# Designing an antibody against beta-hydroxyacyl-ACP dehydratase

The target was beta-hydroxyacyl-ACP dehydratase from unclassified Nitrosomonadales.

Target sequence: MTELKFQFPANHPCAAGHFPGNPIIPGALLLDHALACIAADLSIHNAVWHVKSAKFPQPARPGDEIFAKYTFSPGGEIRFECAVSGNKVLSGIARNQPATGAGLKL

Starting antibody Fv, numbered sequentially along each chain: VH: QVQLVQSGAEVKKPGASVKLSCKASGYTFTDSVIHWVRQAPGQSLEWLGWIMFQYNATQYSQKFQDRVTITRDTSARTSYMELSSLRSGDTAVYFCARGAGDGGGRGLGYWGKGTLVTVSS VL: DIQMTQSPDSLAVSLGERATINCKSSQSVFFSTIGKNYLAWYQQKPGQPPKVLIYWASTRASGVPDRFSASGSGTDFTLTISSLQAADVAVYYCHQQYIGRSTFGQGTKVEIK

Predicted starting complex, target first:
């Protein structure tokens, strides 16, 4: 299982309004970043993902080192998990779709 | 146009560390993934790892993961590669490179000129 | 990691003759959802960084002469120079970018016979 690391800046504005003094990364934002990093690891620069499921067992916070693991089928489906200090913060299933590019469709 | 400007040659002793820089300019794309690749004299290319600036995301070669650290300074548009515990076998030209376009698997289309690191006792 | 093995290690070819270089991967680099092999070929001349010639196993990069062609799928790939010129004397590398950690072949040196 391939593992990679990513991180939000400790001062990331995404969490400023939700839990002052104890900010968290919104789940949708965490998911978007995780899939973007996985796409980079797969060398897919304009990946389009169809998310089949996403769960957020515990919060992740700006400044955390987030470790992503994934398994990839040849059919473009991945199962992925993200953890902070060994605690799961995201798990999901997504399918890569052939890129048609929303801005490049003709 | 994309340019990757690398820092100058380094001479180091065994056991030291070296930190190389790669400044990107002329971008037409918003995202950047920078790869680091080395080549010892007369030898093949070895991929060391990559960094994605936007998310501070990194991936490393299994062979080098214990000794290589790739970082970035987003405001300076610069990636750094640090190699620790140097040995004579680390004498090589170190390149930074990035992809040629938007599609995956298009290879590394833009390369710096390389930085020679010489490790001698 | 996916191991990339090139053959031959070196190749001497007369001017105007065909040069053929093979590359084999230890596992498939075909990304079936996209329908592409994540395999590239590079040319490297002394004192220069590598230059991409071919990507997606068979697609020529912009500005690459059509005497360069490539084929293959899955694990077996071939680069062909149909009529060798003096400017083609170089080391050639295959490179895979499938699943995370990319790797290069060991290189094939092409010389004029």
């Amino acid at each position: 299982m391939t593992e990679l690391k990513f991180q939000f800046p400790a001062n990331h504005p995404c969490a400023a309004g939700h839990f002052p003094g104890n900010p968290i990364i919104p789940g949708a934002l965490l998911l978007d970043h995780a899939l973007a990093c996985i796409a980079a690891d797969l060398s897919i620069h304009n990946a389009v993902w169809h998310v089949k499921s996403a769960k957020f067992p515990q919060p992740a916070r700006p400044g955390d080192e987030i470790f992503a693991k994934y398994t990839f089928s040849p059919g473009g489906e991945i199962r992925f998990e993200c953890a902070v200090s060994g605690n799961k913060v995201l798990s999901g299933i997504a399918r890569n779709q052939p890129a048609t590019g929303a801005g490049l469709k003709l | 146009q994309v340019q990757l400007v690398q820092s100058g040659a380094e001479v180091k002793k065994p056991g030291a560390s070296v930190k190389l820089s790669c400044k990107a300019s002329g971008y037409t794309f918003t995202d950047s993934v920078i790869h680091w690749v080395r080549q010892a004299p007369g030898q093949s290319l070895e991929w060391l790892g990559w960094i994605m600036f936007q998310y501070n995301a990194t991936q490393y070669s299994q062979k080098f993961q214990d000794r290589v650290t790739i970082t970035r300074d987003t405001s300076a548009r610069t990636s750094y590669m640090e190699l620790s515990s140097l040995r004579s076998g680390d004498t090589a030209v170190y390149f930074c490179a990035r992809g040629a376009g938007d599609g995956g698997g298009r290879g590394l289309g833009y390369w710096g000129k390389g930085t020679l690191v010489t490790v001698s006792s | 990691d996916i191991q990339m093995t090139q053959s031959p290690d070196s190749l001497a070819v007369s001017l105007g003759e065909r040069a053929t270089i093979n590359c084999k991967s230890s596992q498939s680099v075909f990304f079936s959802t996209i329908g592409k092999n994540y395999l590239a070929w590079y040319q490297q001349k002394p004192g220069q960084p590598p230059k991409v010639l071919i990507y997606w196993a068979s697609t020529r990069a912009s500005g690459v002469p059509d005497r360069f062609s490539a084929s293959g799928s899955g694990t077996d790939f071939t680069l062909t120079i149909s009529s060798l010129q003096a400017a083609d004397v170089a080391v050639y590398y295959c490179h895979q970018q499938y699943i995370g950690r990319s790797t290069f072949g060991q290189g094939t040196k092409v010389e004029i016979k």

All structures and binding outcomes here were predicted by computer, and none was measured in an experiment.

## The light-chain loops and CDR-H3

The first candidate, VL T33Q in CDR-L1, scored above the starting design. Threonine had only grazed the target around Pro74 to Gly76 and Asn96. The longer glutamine rested against Gly76 and hydrogen-bonded to the Asn96 backbone, so extra reach may have helped. The backbone of VH Asp102 also gained a hydrogen bond to target His45. The mutation was kept.

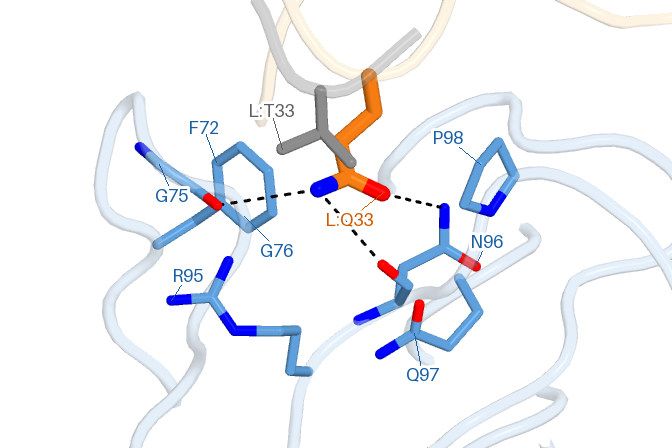
VL T33Q near target Phe72, Gly76 and Asn96, with the old side chain gray, the new one orange and the target's residues blue. These views use one predicted model apiece and draw its polar contacts as dashes; the text goes by what most predictions agree on, which may be fewer bonds.

Pairing VH G105Y in CDR-H3 with VL G100R in CDR-L3 gave far lower predicted affinity than the best design so far. The tyrosine leaned on target Ser43, but the arginine only skimmed Thr2 and Asp41, forming no salt bridge, and the VH Asp102 bond to His45 disappeared. Glycine permits tight turns and close backbone approaches, which either substitution could have disturbed.

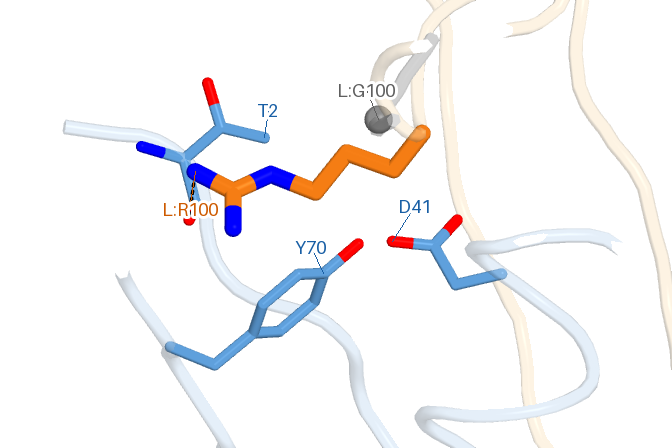
VL G100R beside target Thr2, Asp41 and Tyr70.

## CDR-H2 and CDR-L1

VH Q59K with VH G104N outperformed the best design so far by a wide margin in silico. In CDR-H2, Gln59 had hydrogen-bonded to target Asp41 and the Glu3 backbone. Lysine instead lay against Leu4 and formed a salt bridge with Asp41, suiting both a greasy neighbor and an acidic one. In CDR-H3, Asn104 replaced glycine's faint contacts with hydrogen bonds to the backbones of target Ser43 and His45. Both mutations were carried forward, though this candidate could not apportion the credit.

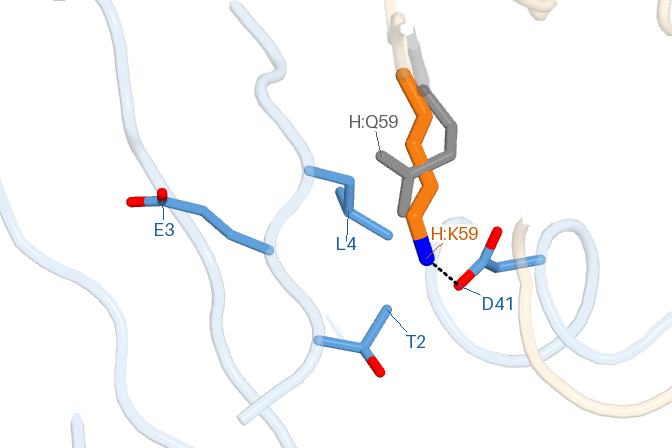
VH Q59K with target Glu3, Leu4 and Asp41.

VH T58A was predicted to be damaging. Both threonine and alanine made a backbone-to-backbone hydrogen bond with Lys5 in a target strand, so the contacts did not explain the drop. One possibility is that beta-branched threonine better supports the extended shape needed for strand pairing.

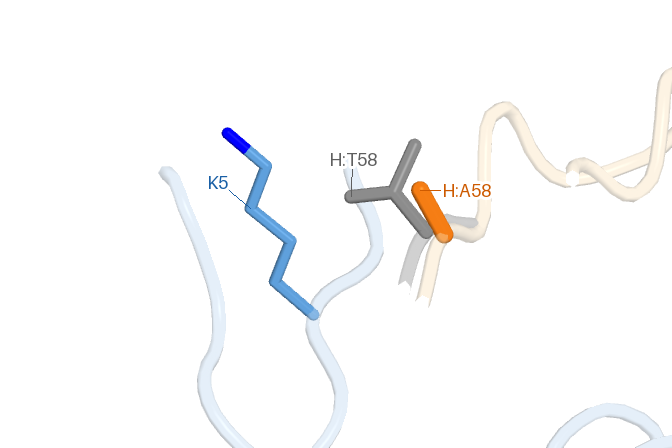
VH T58A next to target Lys5.

With VL Q33V, predicted affinity was about level with the best design so far. Glutamine had been resting on target Phe72 and Gly76, whereas valine touched Phe72 and Asn96, and VL Gly100 picked up a backbone bond with Asp41. A polar side chain was apparently not essential here, but Gln33 stayed.

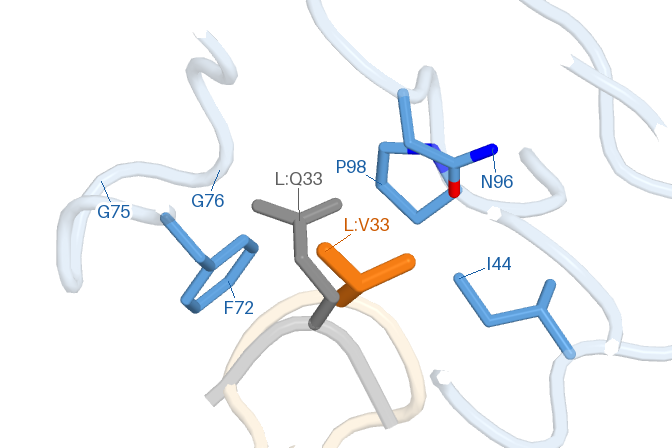
VL Q33V among target Phe72, Gly76 and Asn96.

VH Y55T scored far below the best design so far. Tyrosine had covered His33, Ala36 and Cys37 on a target helix. Threonine kept the backbone bond to Gln7 and still touched His33 and Cys37, but lost Ala36. Nearby, VH Trp50 lost its hydrogen bond to Asp41, and new contacts from Trp50 and VH Met52 to the helix did not compensate. A broad ring probably covers this surface better than a short side chain can.

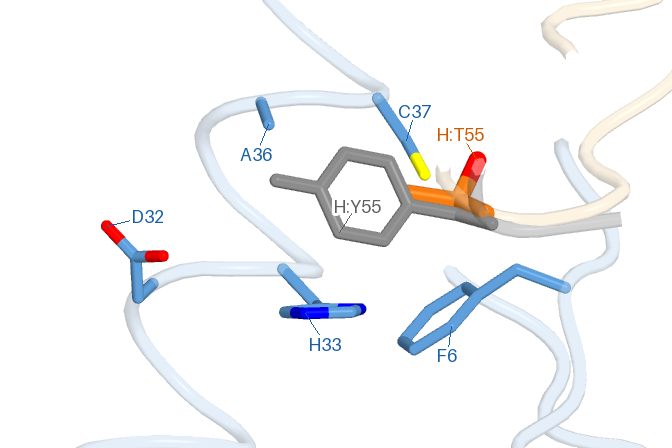
VH Y55T against target His33, Ala36 and Cys37.

The combination of VL S32H and VL G100Y underperformed in silico. Ser32 had hydrogen-bonded to the backbone of target Pro74, while histidine found no stable partner. Tyr100 gave up glycine's light contacts with Asp41 and Tyr70 and merely brushed Thr2. Neither ring found a surface to settle on, and either could have caused the decline.

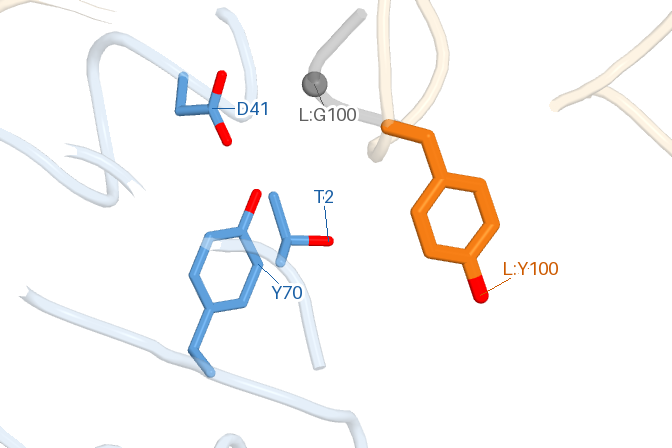
VL G100Y near target Thr2, Asp41 and Tyr70.

Predicted affinity was lower with VH N56F. Asparagine's hydrogen bond to target Gln7 gave way to phenylalanine's packing against Gln7 and Pro9. Farther off, VH Asn104 lost its backbone pairing with Ser43, and VL Ile99 replaced VL Gln33 against Phe72. The result suggested that Gln7 is better served by a polar partner.

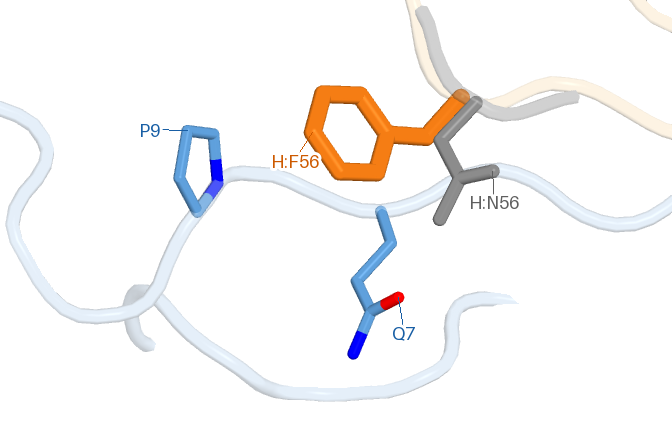
VH N56F beside target Gln7 and Pro9.

## Heavy-chain contacts along the helix

VH V33L, in CDR-H1, was predicted to be advantageous. Valine had scarcely reached Ala40 on the target helix, whereas leucine sat against it, plausibly filling space over that small hydrophobic side chain. VL Gly100 also gained a backbone bond with Asp41, although VH Ala57 lost touch with Cys37. Leu33 joined the best design so far.

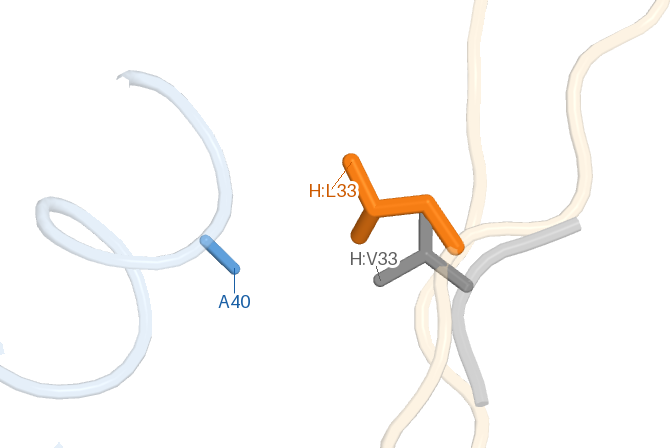
VH V33L facing target Ala40.

A candidate carrying VH A57M and VH D102H scored far below that design. Methionine extended alanine's contact with target Phe6 to Leu4 and Cys37, while His102 stayed against His45 but lost the backbone hydrogen bond. VH Leu33 came off Ala40, and VH Trp50 lost both its Leu4 contact and its bond to Asp41. Methionine may have crowded its neighbors, though it was never tested alone.

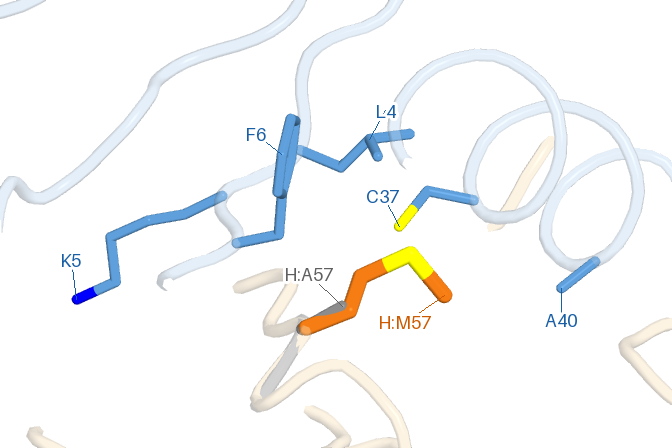
VH A57M among target Leu4, Phe6, Cys37 and Ala40.

## Around the target's Ser43–His45 loop

VH D102G was predicted to be tolerated, with no clear gain, and was not adopted. Aspartate had touched target His45 and hydrogen-bonded to it through its backbone, while glycine hardly met it. Those contacts therefore seemed dispensable, and losing them was unlikely to explain the previous candidate's fall by itself.

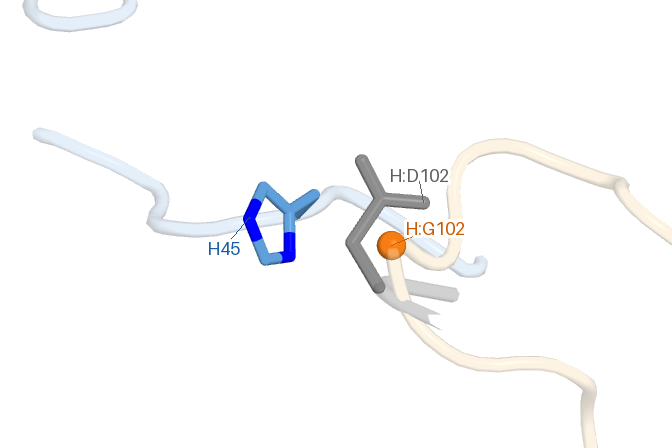
VH D102G near target His45.

VH N104S likewise left predicted affinity essentially unchanged. Serine kept the hydrogen bond to the target's His45 backbone and touched Ile44. Asparagine's bonds to Ser43 were lost, but VH Gly105 took up backbone pairing with that residue, which may have compensated. Asn104 was retained.

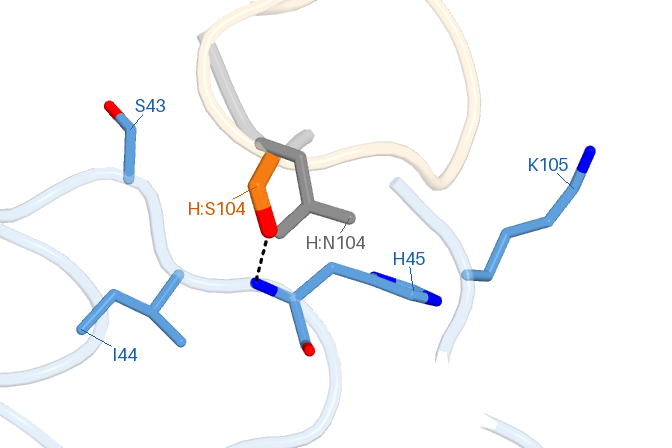
VH N104S alongside target Ser43, Ile44 and His45.

VL Y38E, in CDR-L1, scored on a par with the best design so far. Tyrosine had hydrogen-bonded to the backbones of target Leu42 and Ser43, which glutamate only grazed. VH Asp102 and Asn104 also lost bonds to this loop. The contacts did not explain why so much could go at so little cost. Tyr38 remained.

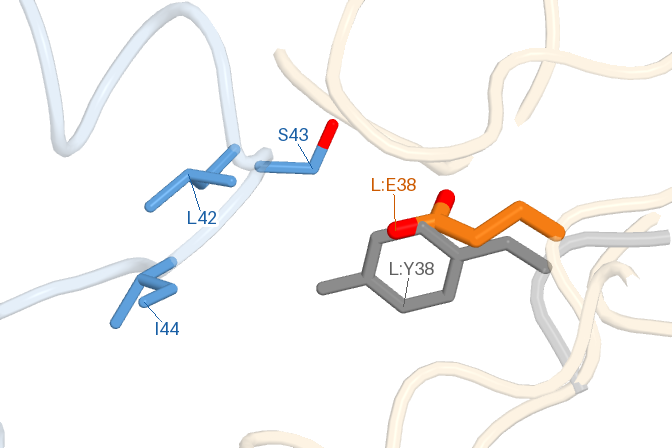
VL Y38E near target Leu42, Ser43 and Ile44.

Together, VH G103K and VH G105A made no clear difference in silico and were set aside. Lys103 lost glycine's faint touch on target Ser43 and found no lasting contact. Ala105 gave up a backbone hydrogen bond to Ser43, as did neighboring Asn104. Again, individual bonds to this loop appeared to matter little.

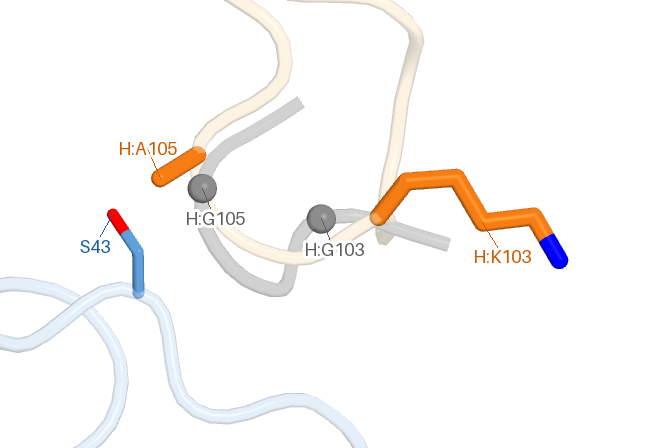
VH G103K and VH G105A by target Ser43.

VH T58A combined with VH N104R scored below the best design so far. Ala58 touched target Lys5 and kept its backbone bond. Arg104 lay against His45 without asparagine's hydrogen bonds, and VH Gly105 lost its bond to Ser43. Since T58A had already lowered predicted affinity alone, the arginine could not be singled out for blame.

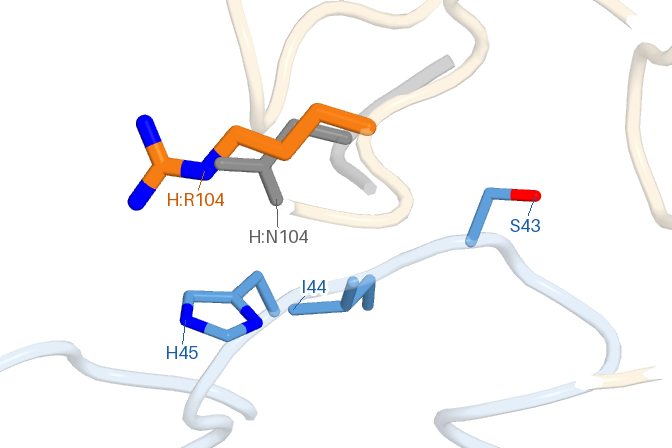
VH N104R with target Ser43, Ile44 and His45.

## The whole interface

The best design overall carried VL T33Q with VH V33L, Q59K and G104N. It scored far above the start, and its interface was predicted with confidence.

Final sequence: VH: QVQLVQSGAEVKKPGASVKLSCKASGYTFTDSLIHWVRQAPGQSLEWLGWIMFQYNATKYSQKFQDRVTITRDTSARTSYMELSSLRSGDTAVYFCARGAGDGNGRGLGYWGKGTLVTVSS VL: DIQMTQSPDSLAVSLGERATINCKSSQSVFFSQIGKNYLAWYQQKPGQPPKVLIYWASTRASGVPDRFSASGSGTDFTLTISSLQAADVAVYYCHQQYIGRSTFGQGTKVEIK

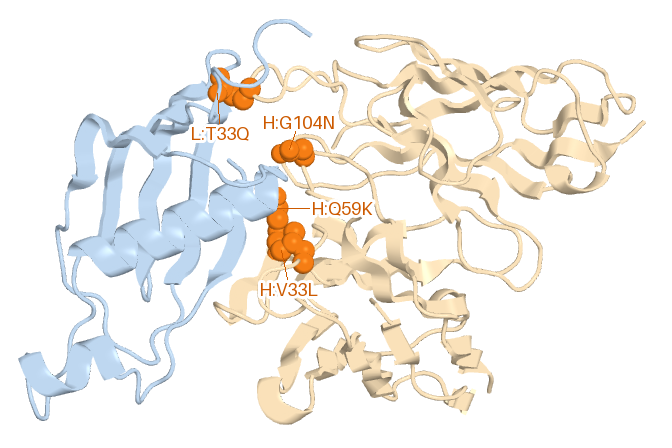
The final complex, with the target pale blue, the binder pale orange and side chains that differ from the start as orange spheres.

The predictions favored a binder anchored by CDR-H2 across the target's first strand and the helix from His33 to Leu42. That meant a broad aromatic at VH 55 over His33, Ala36 and Cys37, a polar asparagine at VH 56 for Gln7, and threonine at VH 58 pairing with the Lys5 backbone. Leucine at VH 33 covered Ala40, while VH Trp50 and Lys59 engaged Leu4 and Asp41, although the lysine's benefit was seen only together with Asn104.

The edges were more forgiving. Glutamine or valine suited VL 33 near target Phe72, asparagine or serine suited VH 104, and several contacts with the Ser43–His45 loop could be given up.

The predictions argued against shrinking VH Tyr55 or Thr58, or replacing VH Asn56 with a hydrophobic ring. Bulky residues at VH 57, 102 and 105 and VL 32 and 100 also call for caution, though each was disfavored only as part of a pair.